Engineer: The target is a lysozyme inhibitor LprI family protein from Pluralibacter gergoviae, possibly a single domain of it: MNKLNLASVLTLFFLWANNSMAKGDTSIVLNGEVGECIKKFGDKNIECINAAQEASEQKLTVAFKSKLSEINHYDYTQWWMANREQRDAMAKSFENSQVFWLKYRDEYCRAVTSPVGATKDFGPVDAACHINMNNKRIQDINHVHMDISDEDY

The starting design is an 89-residue minibinder: MEESDEKARYFIRLALEFLDKDGDDDDDNLQIARSYAYKLIRYLRRNEEDRPEDIRELIEEVIERLERAFGSDSLVKLLEERKVRGVEE

The two are predicted to dock like this:
């Protein structure tokens, strides 16, 4: 009588997952800056959300350009048996990584927004996805270090 | 190259699709169209390529229709900021 069966477990999990997926506020709350826009402006949130995403895009661009400049000005003679061609190759690979990552982000966020693409939630969900992805990428960019060999001693 | 134009055409198509919808939810459709227009503008600023004339004309149509519908110049400001931002660090 008190045995859990597979159908009962799946039903409870399905209900929990659907309830979480159905909450519009949970997708909006996934990013605090987007959440503040919705809290302040309700249905007229688009300009606030656009400003938050614009700031995030600027931060990403600044982080990328700053690191690329660091690479391009690094004294490559500090590397073991290196030449200028190796630094130039690092810079090019880093540039390519950003081009590929931007395409990856766009497709990932396109998938995330597909359930709401024809609703007024599209803007908030899409912005939250981009801002969160940008924050993670900025961390990755900041972890590119020129002095790895010093730590290997 | 053509991948960049294809993405721009995608955002244009979606913006115009929602701008062209008749119905009781015109305010929601305009919100959706405006969201896709912001995506278009950000994509164009990131990809500063010389574009075919037909794409440039479609971009202007999207912006003009949204400015008329919203009475806001936010999209125009973003396009103008593109040149200034290119000088700023």
């Amino acid at each position: 009588m008190n045995k859990l069966n597979l159908a009962s477990v799946l039903t409870l999990f399905f209900l929990w997952a659907n309830n979480s997926m159905a909450k519009g506020d949970t997708s909006i709350v996934l990013n605090g800056e987007v959440g503040e826009c919705i809290k302040k402006f309700g249905d007229k949130n688009i300009e606030c959300i656009n400003a938050a995403q614009e700031a995030s895009e600027q931060k990403l661009t600044v982080a990328f350009k700053s690191k690329l400049s660091e690479i391009n000005h690094y004294d490559y003679t500090q590397w073991w048996m290196a030449n200028r061609e190796q630094r130039d190759a690092m810079a090019k690979s880093f540039e390519n990584s950003q081009v590929f990552w931007l395409k990856y982000r766009d497709e990932y966020c396109r998938a995330v927004t597909s359930p709401v693409g024809a609703t007024k939630d599209f803007g908030p969900v899409d912005a939250a996805c981009h801002i969160n992805m940008n924050n993670k990428r900025i961390q990755d960019i900041n972890h590119v270090h020129m002095d790895i060999s010093d730590e290997d001693y | 190259m053509e991948e960049s134009d294809e993405k721009a055409r995608y955002f244009i198509r979606l913006a115009l699709e929602f701008l062209d919808k008749d119905g009781d939810d015109d305010d929601d459709n305009l919100q959706i169209a405006r969201s896709y227009a912001y995506k278009l503008i950000r994509y164009l600023r990131r990809n500063e390529e010389d574009r075919p004339e037909d794409i440039r004309e479609l971009i202007e149509e999207v912006i003009e229709r949204l400015e008329r519908a919203f009475g806001s110049d936010s999209l125009v400001k973003l396009l103008e900021e593109r040149k200034v931002r290119g000088v700023e660090e």

How does it sit on the target?

Analyst: It has no reliably predicted position there. Every structure and outcome we discuss is computed, with nothing measured in an assay.

Engineer: Were the binder to carry Q31Y, how would it fare?

Analyst: Likely better than the start, so it becomes the running best. The binder now settles into a defined pose. Y31, on helix 2, hydrogen-bonds to the target's N45 and lies against N45, I46 and K120. Tyrosine probably anchors the helix by pairing a polar tip with a broad ring that glutamine lacks.

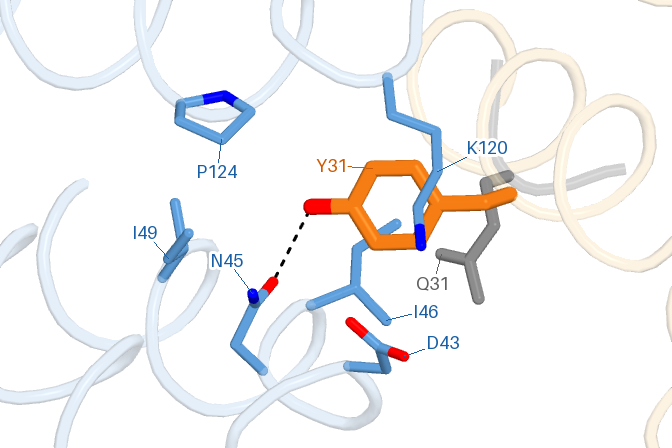
Q31Y near the target's N45, I46 and K120, with the old side chain gray, the new one orange and target residues blue. These views use one predicted model apiece and draw its polar contacts as dashes; a bond that most other predictions lack is treated as absent in the text.

Engineer: Assume R46K is introduced. Is binding predicted to drop?

Analyst: Yes, it's predicted to drop, so arginine stays. The binder's R46, on helix 2, forms a salt bridge with the target's D106 while sitting near the like-charged R105. Lysine loses the bridge but remains near R105, perhaps leaving that repulsion uncompensated.

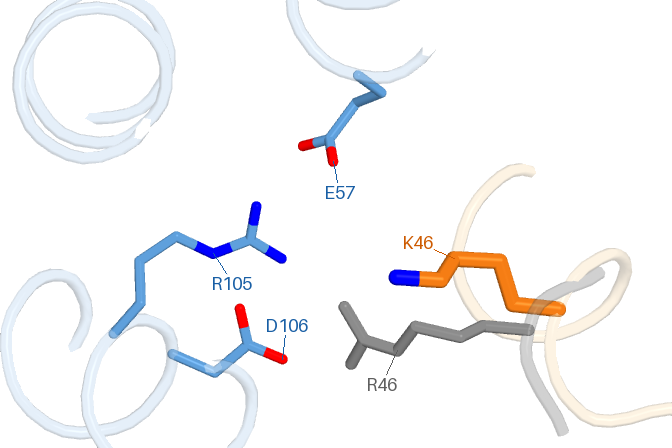
R46K with the target's R105 and D106.

Engineer: We are deciding which designs to keep. Should R46Y bind worse than the running best?

Analyst: No, it is expected to bind about the same, and it is set aside. Tyrosine only grazes the target's E57, giving up both the bridge and the repulsion. Those effects may roughly cancel, so the bridge appears dispensable.

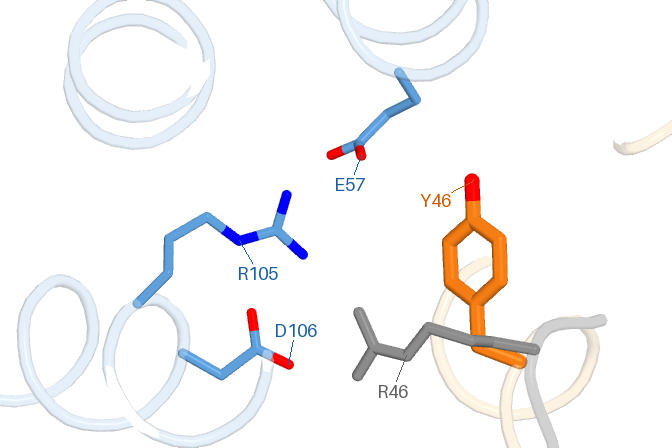
R46Y with the target's E57, R105 and D106.

Engineer: If we make S35A/R46E, do we lose predicted affinity?

Analyst: No, predicted affinity holds, and the running best stands. On helix 2, A35 rests against the target's F122 as serine does. E46 trades arginine's contacts for an unfavorable approach to D106, while the binder's R34 gains contact with the target's E47. That new repulsion is tolerated here, so charge alone doesn't explain position 46.

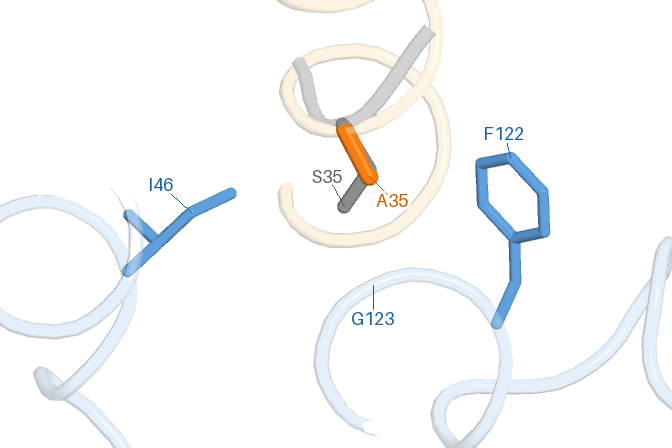
S35A with the target's I46, F122 and G123.

Engineer: How would a binder carrying Y31W fare against the running best?

Analyst: Likely far worse, so tyrosine stays. The contacts with the target's N45, I46 and K120 give way to an uncertain pose. Tryptophan is bulkier and lacks the hydroxyl, which suggests that this spot needs tyrosine's particular shape and hydrogen bonding.

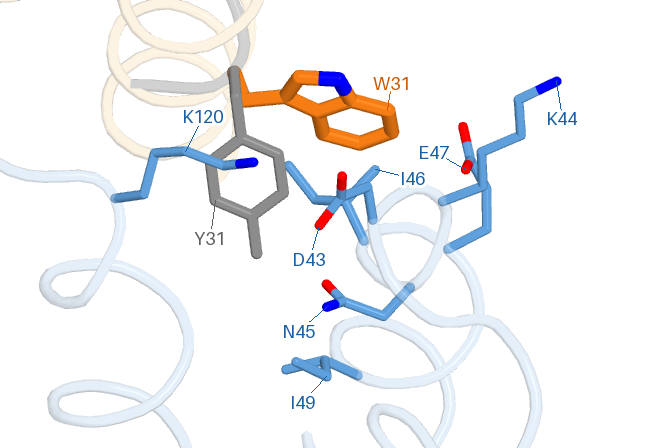
Y31W, laid onto the earlier design's pose, with the target's N45, I46 and K120.

Engineer: Assume I32Y is introduced. Is binding predicted to fall?

Analyst: Yes, it's predicted to fall steeply, and we keep isoleucine. I32, on helix 2, fits against T119 and K120 in a target loop. With tyrosine, no dependable pose emerges, probably because the ring is too large for that space.

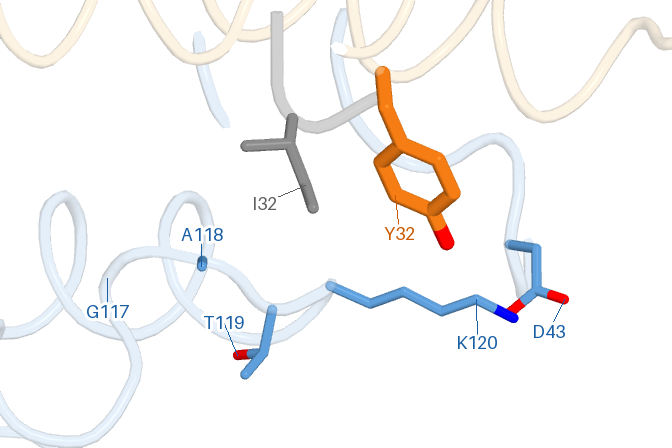
I32Y with the target's T119 and K120.

Engineer: Should the L78A mutant bind worse than the running best?

Analyst: No, the prediction is about the same, so it isn't adopted. L78, on helix 4, only brushes the target's N50, and alanine loses that touch. The binder's Y38 meanwhile gains packing and a hydrogen bond with the target's E47. Leucine seems to contribute little.

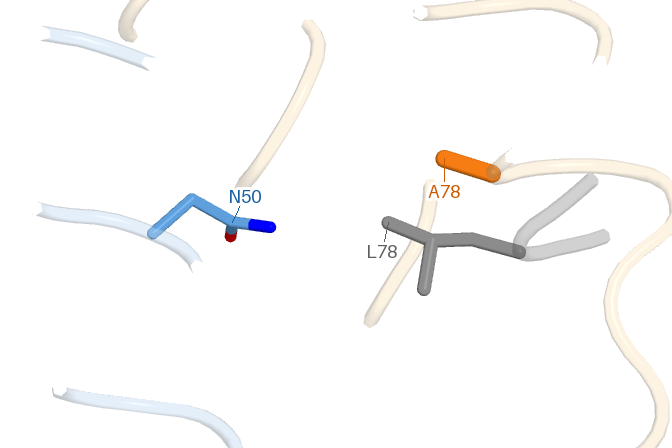
L78A with the target's N50.

Engineer: With R13E/Y36W/L78K, do we lose predicted affinity?

Analyst: Yes, predicted affinity falls and the pose becomes unreliable, so none of these is kept. In the running best, R13 on helix 1 has no lasting target contact and L78 has hardly any. Y36, on helix 2, hydrogen-bonds to the backbone of the target's G117 and leans on F122. That makes Y36W the natural suspect, though it isn't isolated.

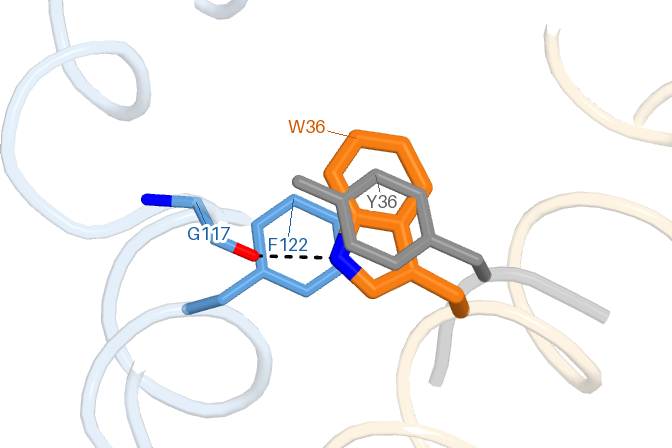
Y36W with the target's G117 and F122.

Engineer: Were the binder to carry R42P, how would it do?

Analyst: Likely worse, so arginine stays. R42, on helix 2, hydrogen-bonds to the target's N50, lies along Q53 and forms a salt bridge with E54. Proline does none of this and may distort the helix. The binder's R46 also loses its bridge to D106, and its K7 switches from the target's E107 to D106.

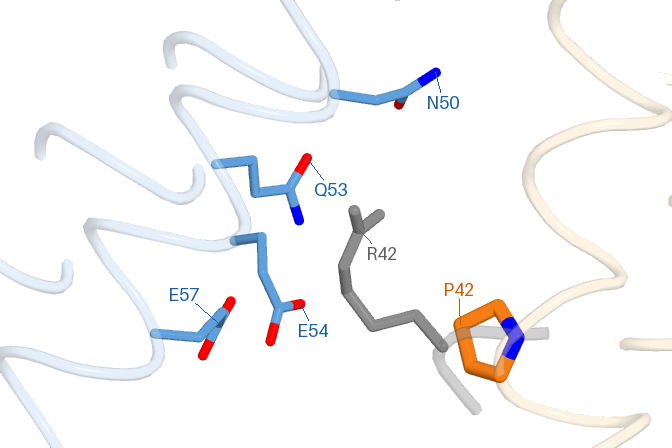
R42P with the target's N50, Q53 and E54.

Engineer: Assume K7Y/Y36W/R46E goes in. Is binding predicted to drop?

Analyst: Yes, it's predicted to drop, and the mutant is discarded. These mutations replace K7 on helix 1, which pairs with the target's E107, along with Y36 at G117 and F122 and R46 at D106. The resulting pose is too uncertain to show which change matters.

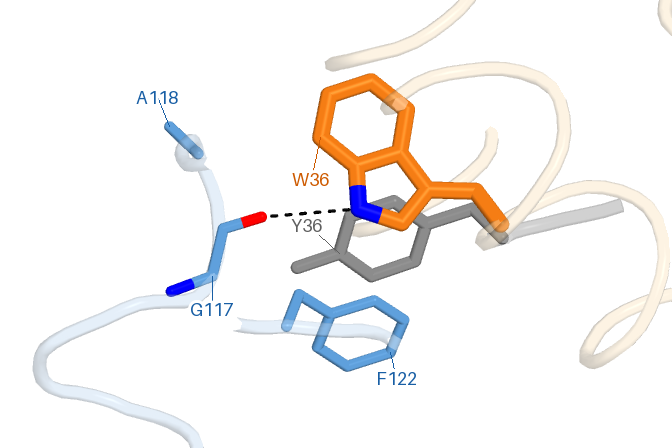
Y36W with the target's G117, A118 and F122.

Engineer: Should F18M bind worse than the running best?

Analyst: Yes, it is expected to bind worse, so phenylalanine remains. F18, on helix 1, covers the target's A118. Methionine makes no stable contact, and the binder's S35 loses touch with the target's F122. A rigid ring may support this region better than a flexible chain.

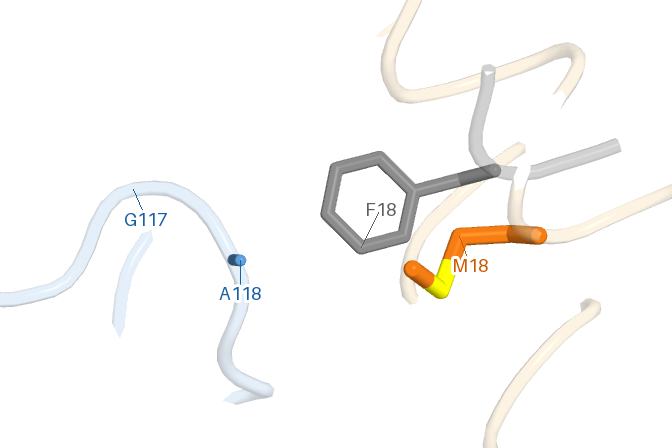
F18M with the target's G117 and A118.

Engineer: If we make D25E/Y36W/V87E, is predicted affinity lost?

Analyst: Yes, it falls sharply, and nothing carries forward. No reliable pose remains. The binder's D25 and V87 lie in loops with no regular target contact in the running best, so suspicion again falls on replacing Y36, although indirect effects from the loops are possible.

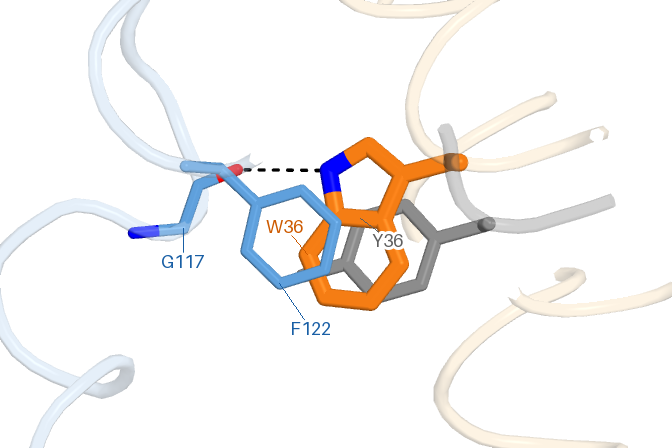
Y36W with the target's G117 and F122.

Engineer: How would a binder carrying F11E/D22A fare?

Analyst: Likely far better, and it becomes the running best. F11, on helix 1, has no consistent target contact, whereas E11 forms a salt bridge with the target's R110. Loop position 22 stays off the target with either residue. The binder's K7 now rests on R110, and its K39 leaves F122 and its bridge to D126 for a like-charge approach to R110. Placing an acid by R110 plausibly helps, but D22A may contribute too.

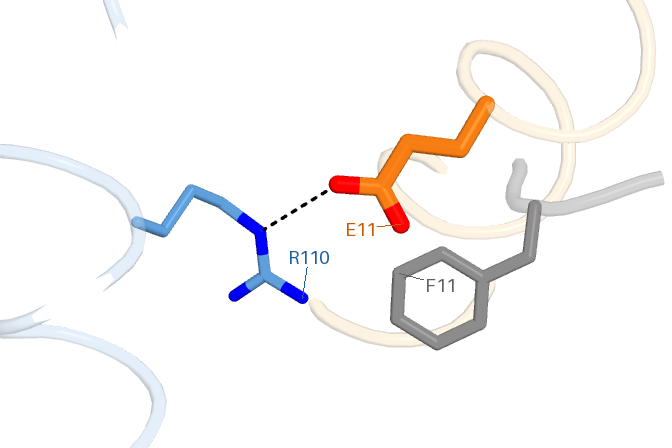
F11E with the target's R110.

Engineer: Assume E11F/R85S is introduced. Is binding predicted to drop?

Analyst: Yes, it's predicted to drop, so both are left out. Restoring phenylalanine removes the bridge to the target's R110, and loop position 85 has no steady contact before or after. The binder's Y10 replaces K7 against R110, Y38 hydrogen-bonds to E47, and K39 returns to F122. This supports a role for E11, though R85S clouds the comparison.

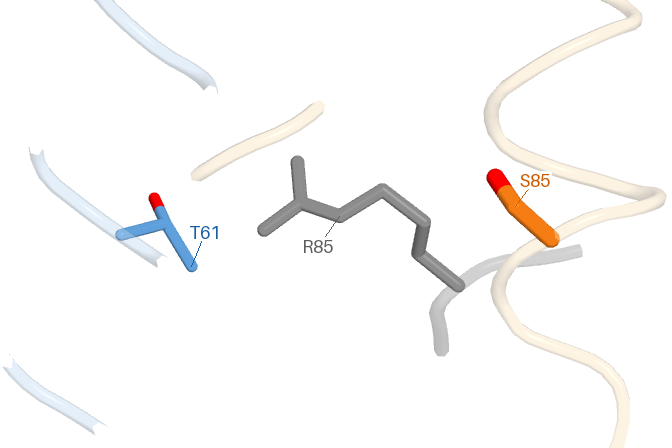
R85S with the target's T61.

Engineer: Should K7Y alone bind worse than the running best?

Analyst: No, it should bind about the same, and the running best is unchanged. Tyrosine lies against the target's R110 as lysine does. The binder's E11 loses its bridge and Y31 loses contact with I46, so either the ring compensates or those contacts are individually expendable.

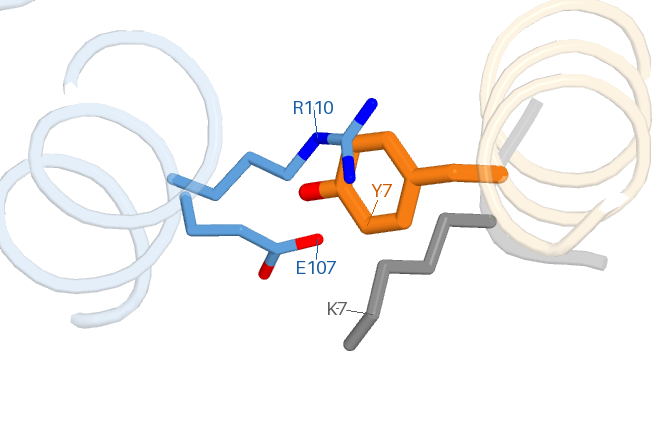
K7Y with the target's E107 and R110.

Engineer: If we make K7Y/R46E/L78F, do we lose predicted affinity?

Analyst: No, we are predicted to gain it, and this becomes the running best. F78 packs against the target's N50 and E54, which leucine only skims. Y7 takes over lysine's contact with R110, and E46 sits near D106 without arginine's bridge. The binder's Y38 gains packing and a hydrogen bond at E47, while E11's bridge and K39's repulsion at R110 both disappear. Since K7Y is neutral alone and R46E is neutral alongside S35A, the larger ring at 78 is a plausible cause, but it isn't isolated.

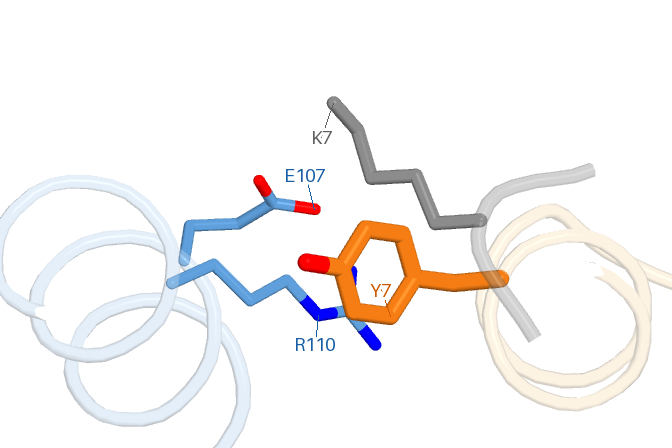
K7Y with the target's E107 and R110.

Engineer: Were the binder to carry Y36W/R45K, how would it compare?

Analyst: Likely worse, so neither is kept. W36 preserves tyrosine's contacts with the target's G117 and F122 and adds packing on G117, but the pose shifts. On helix 2, K45 loses arginine's salt bridge to the target's E54, perhaps through shorter reach. The binder's E11 and K39 return to R110, and R42 gains a hydrogen bond to N50's backbone. Either mutation could be responsible.

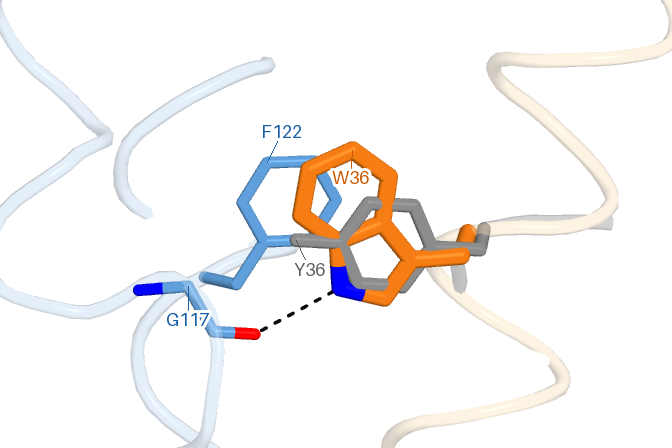
Y36W with the target's G117 and F122.

Engineer: Assume Y36W/E60D is introduced. Is binding predicted to drop?

Analyst: Yes, it's predicted to drop, so the running best stands. Position 60, on helix 3, stays clear of the target with either acid. W36 again holds G117 and F122, with the same changes at the binder's E11, K39 and R42. The contacts don't explain the loss, but every mutant containing Y36W fares worse, which implicates tryptophan.

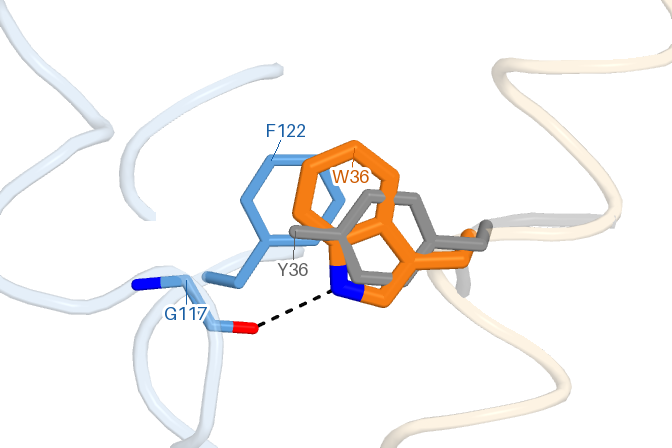
Y36W with the target's G117 and F122.

Engineer: Which design is best overall?

Analyst: The one carrying K7Y/F11E/D22A/Q31Y/R46E/L78F. It is predicted to bind far better than the start, with a well-defined interface.

Its sequence is: MEESDEYARYEIRLALEFLDKAGDDDDDNLYIARSYAYKLIRYLRENEEDRPEDIRELIEEVIERLERAFGSDSLVKFLEERKVRGVEE

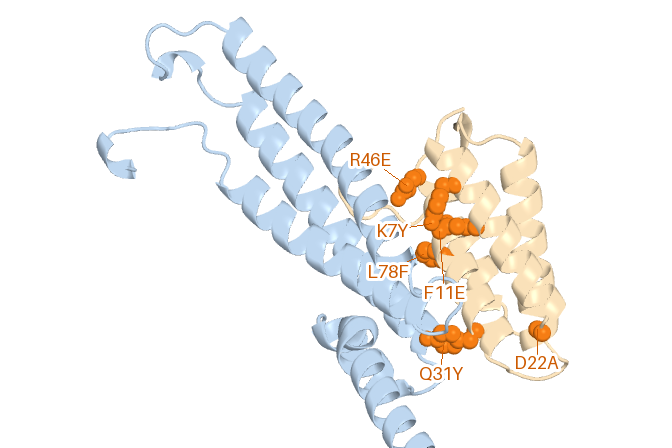
The whole final complex, with the target pale blue, the binder pale orange and side chains that differ from the start as orange spheres.

Engineer: What does this target want from a binder?

Analyst: The predictions favor an interface built on helix 2. They prefer tyrosine at 31 against the target's N45, I46 and K120, compact isoleucine at 32 against T119 and K120, and tyrosine at 36 against G117 and F122. The binder's R42 and R45 supply long, positive side chains for the target's E54. Its R34 and Y38 engage E47, and its D28 pairs with K120, though these three are never varied.

Around that helix, the predictions favor phenylalanine at 18 over the target's A118 and, less certainly, at 78 over N50 and E54. Glutamate at 11 is favored with A22, although its bridge to R110 is absent from the final design. The binder's tail adds a salt bridge from R85 to E54 and backbone hydrogen bonds to K65. Positions 7, 35 and 46 appear more permissive.

The mutations to avoid, by these predictions, are larger rings at 31, 32 and probably 36, methionine at 18, proline at 42 and lysine at 46. Beside the target's loop from G117 to K120, a close fit appears to matter more than added bulk.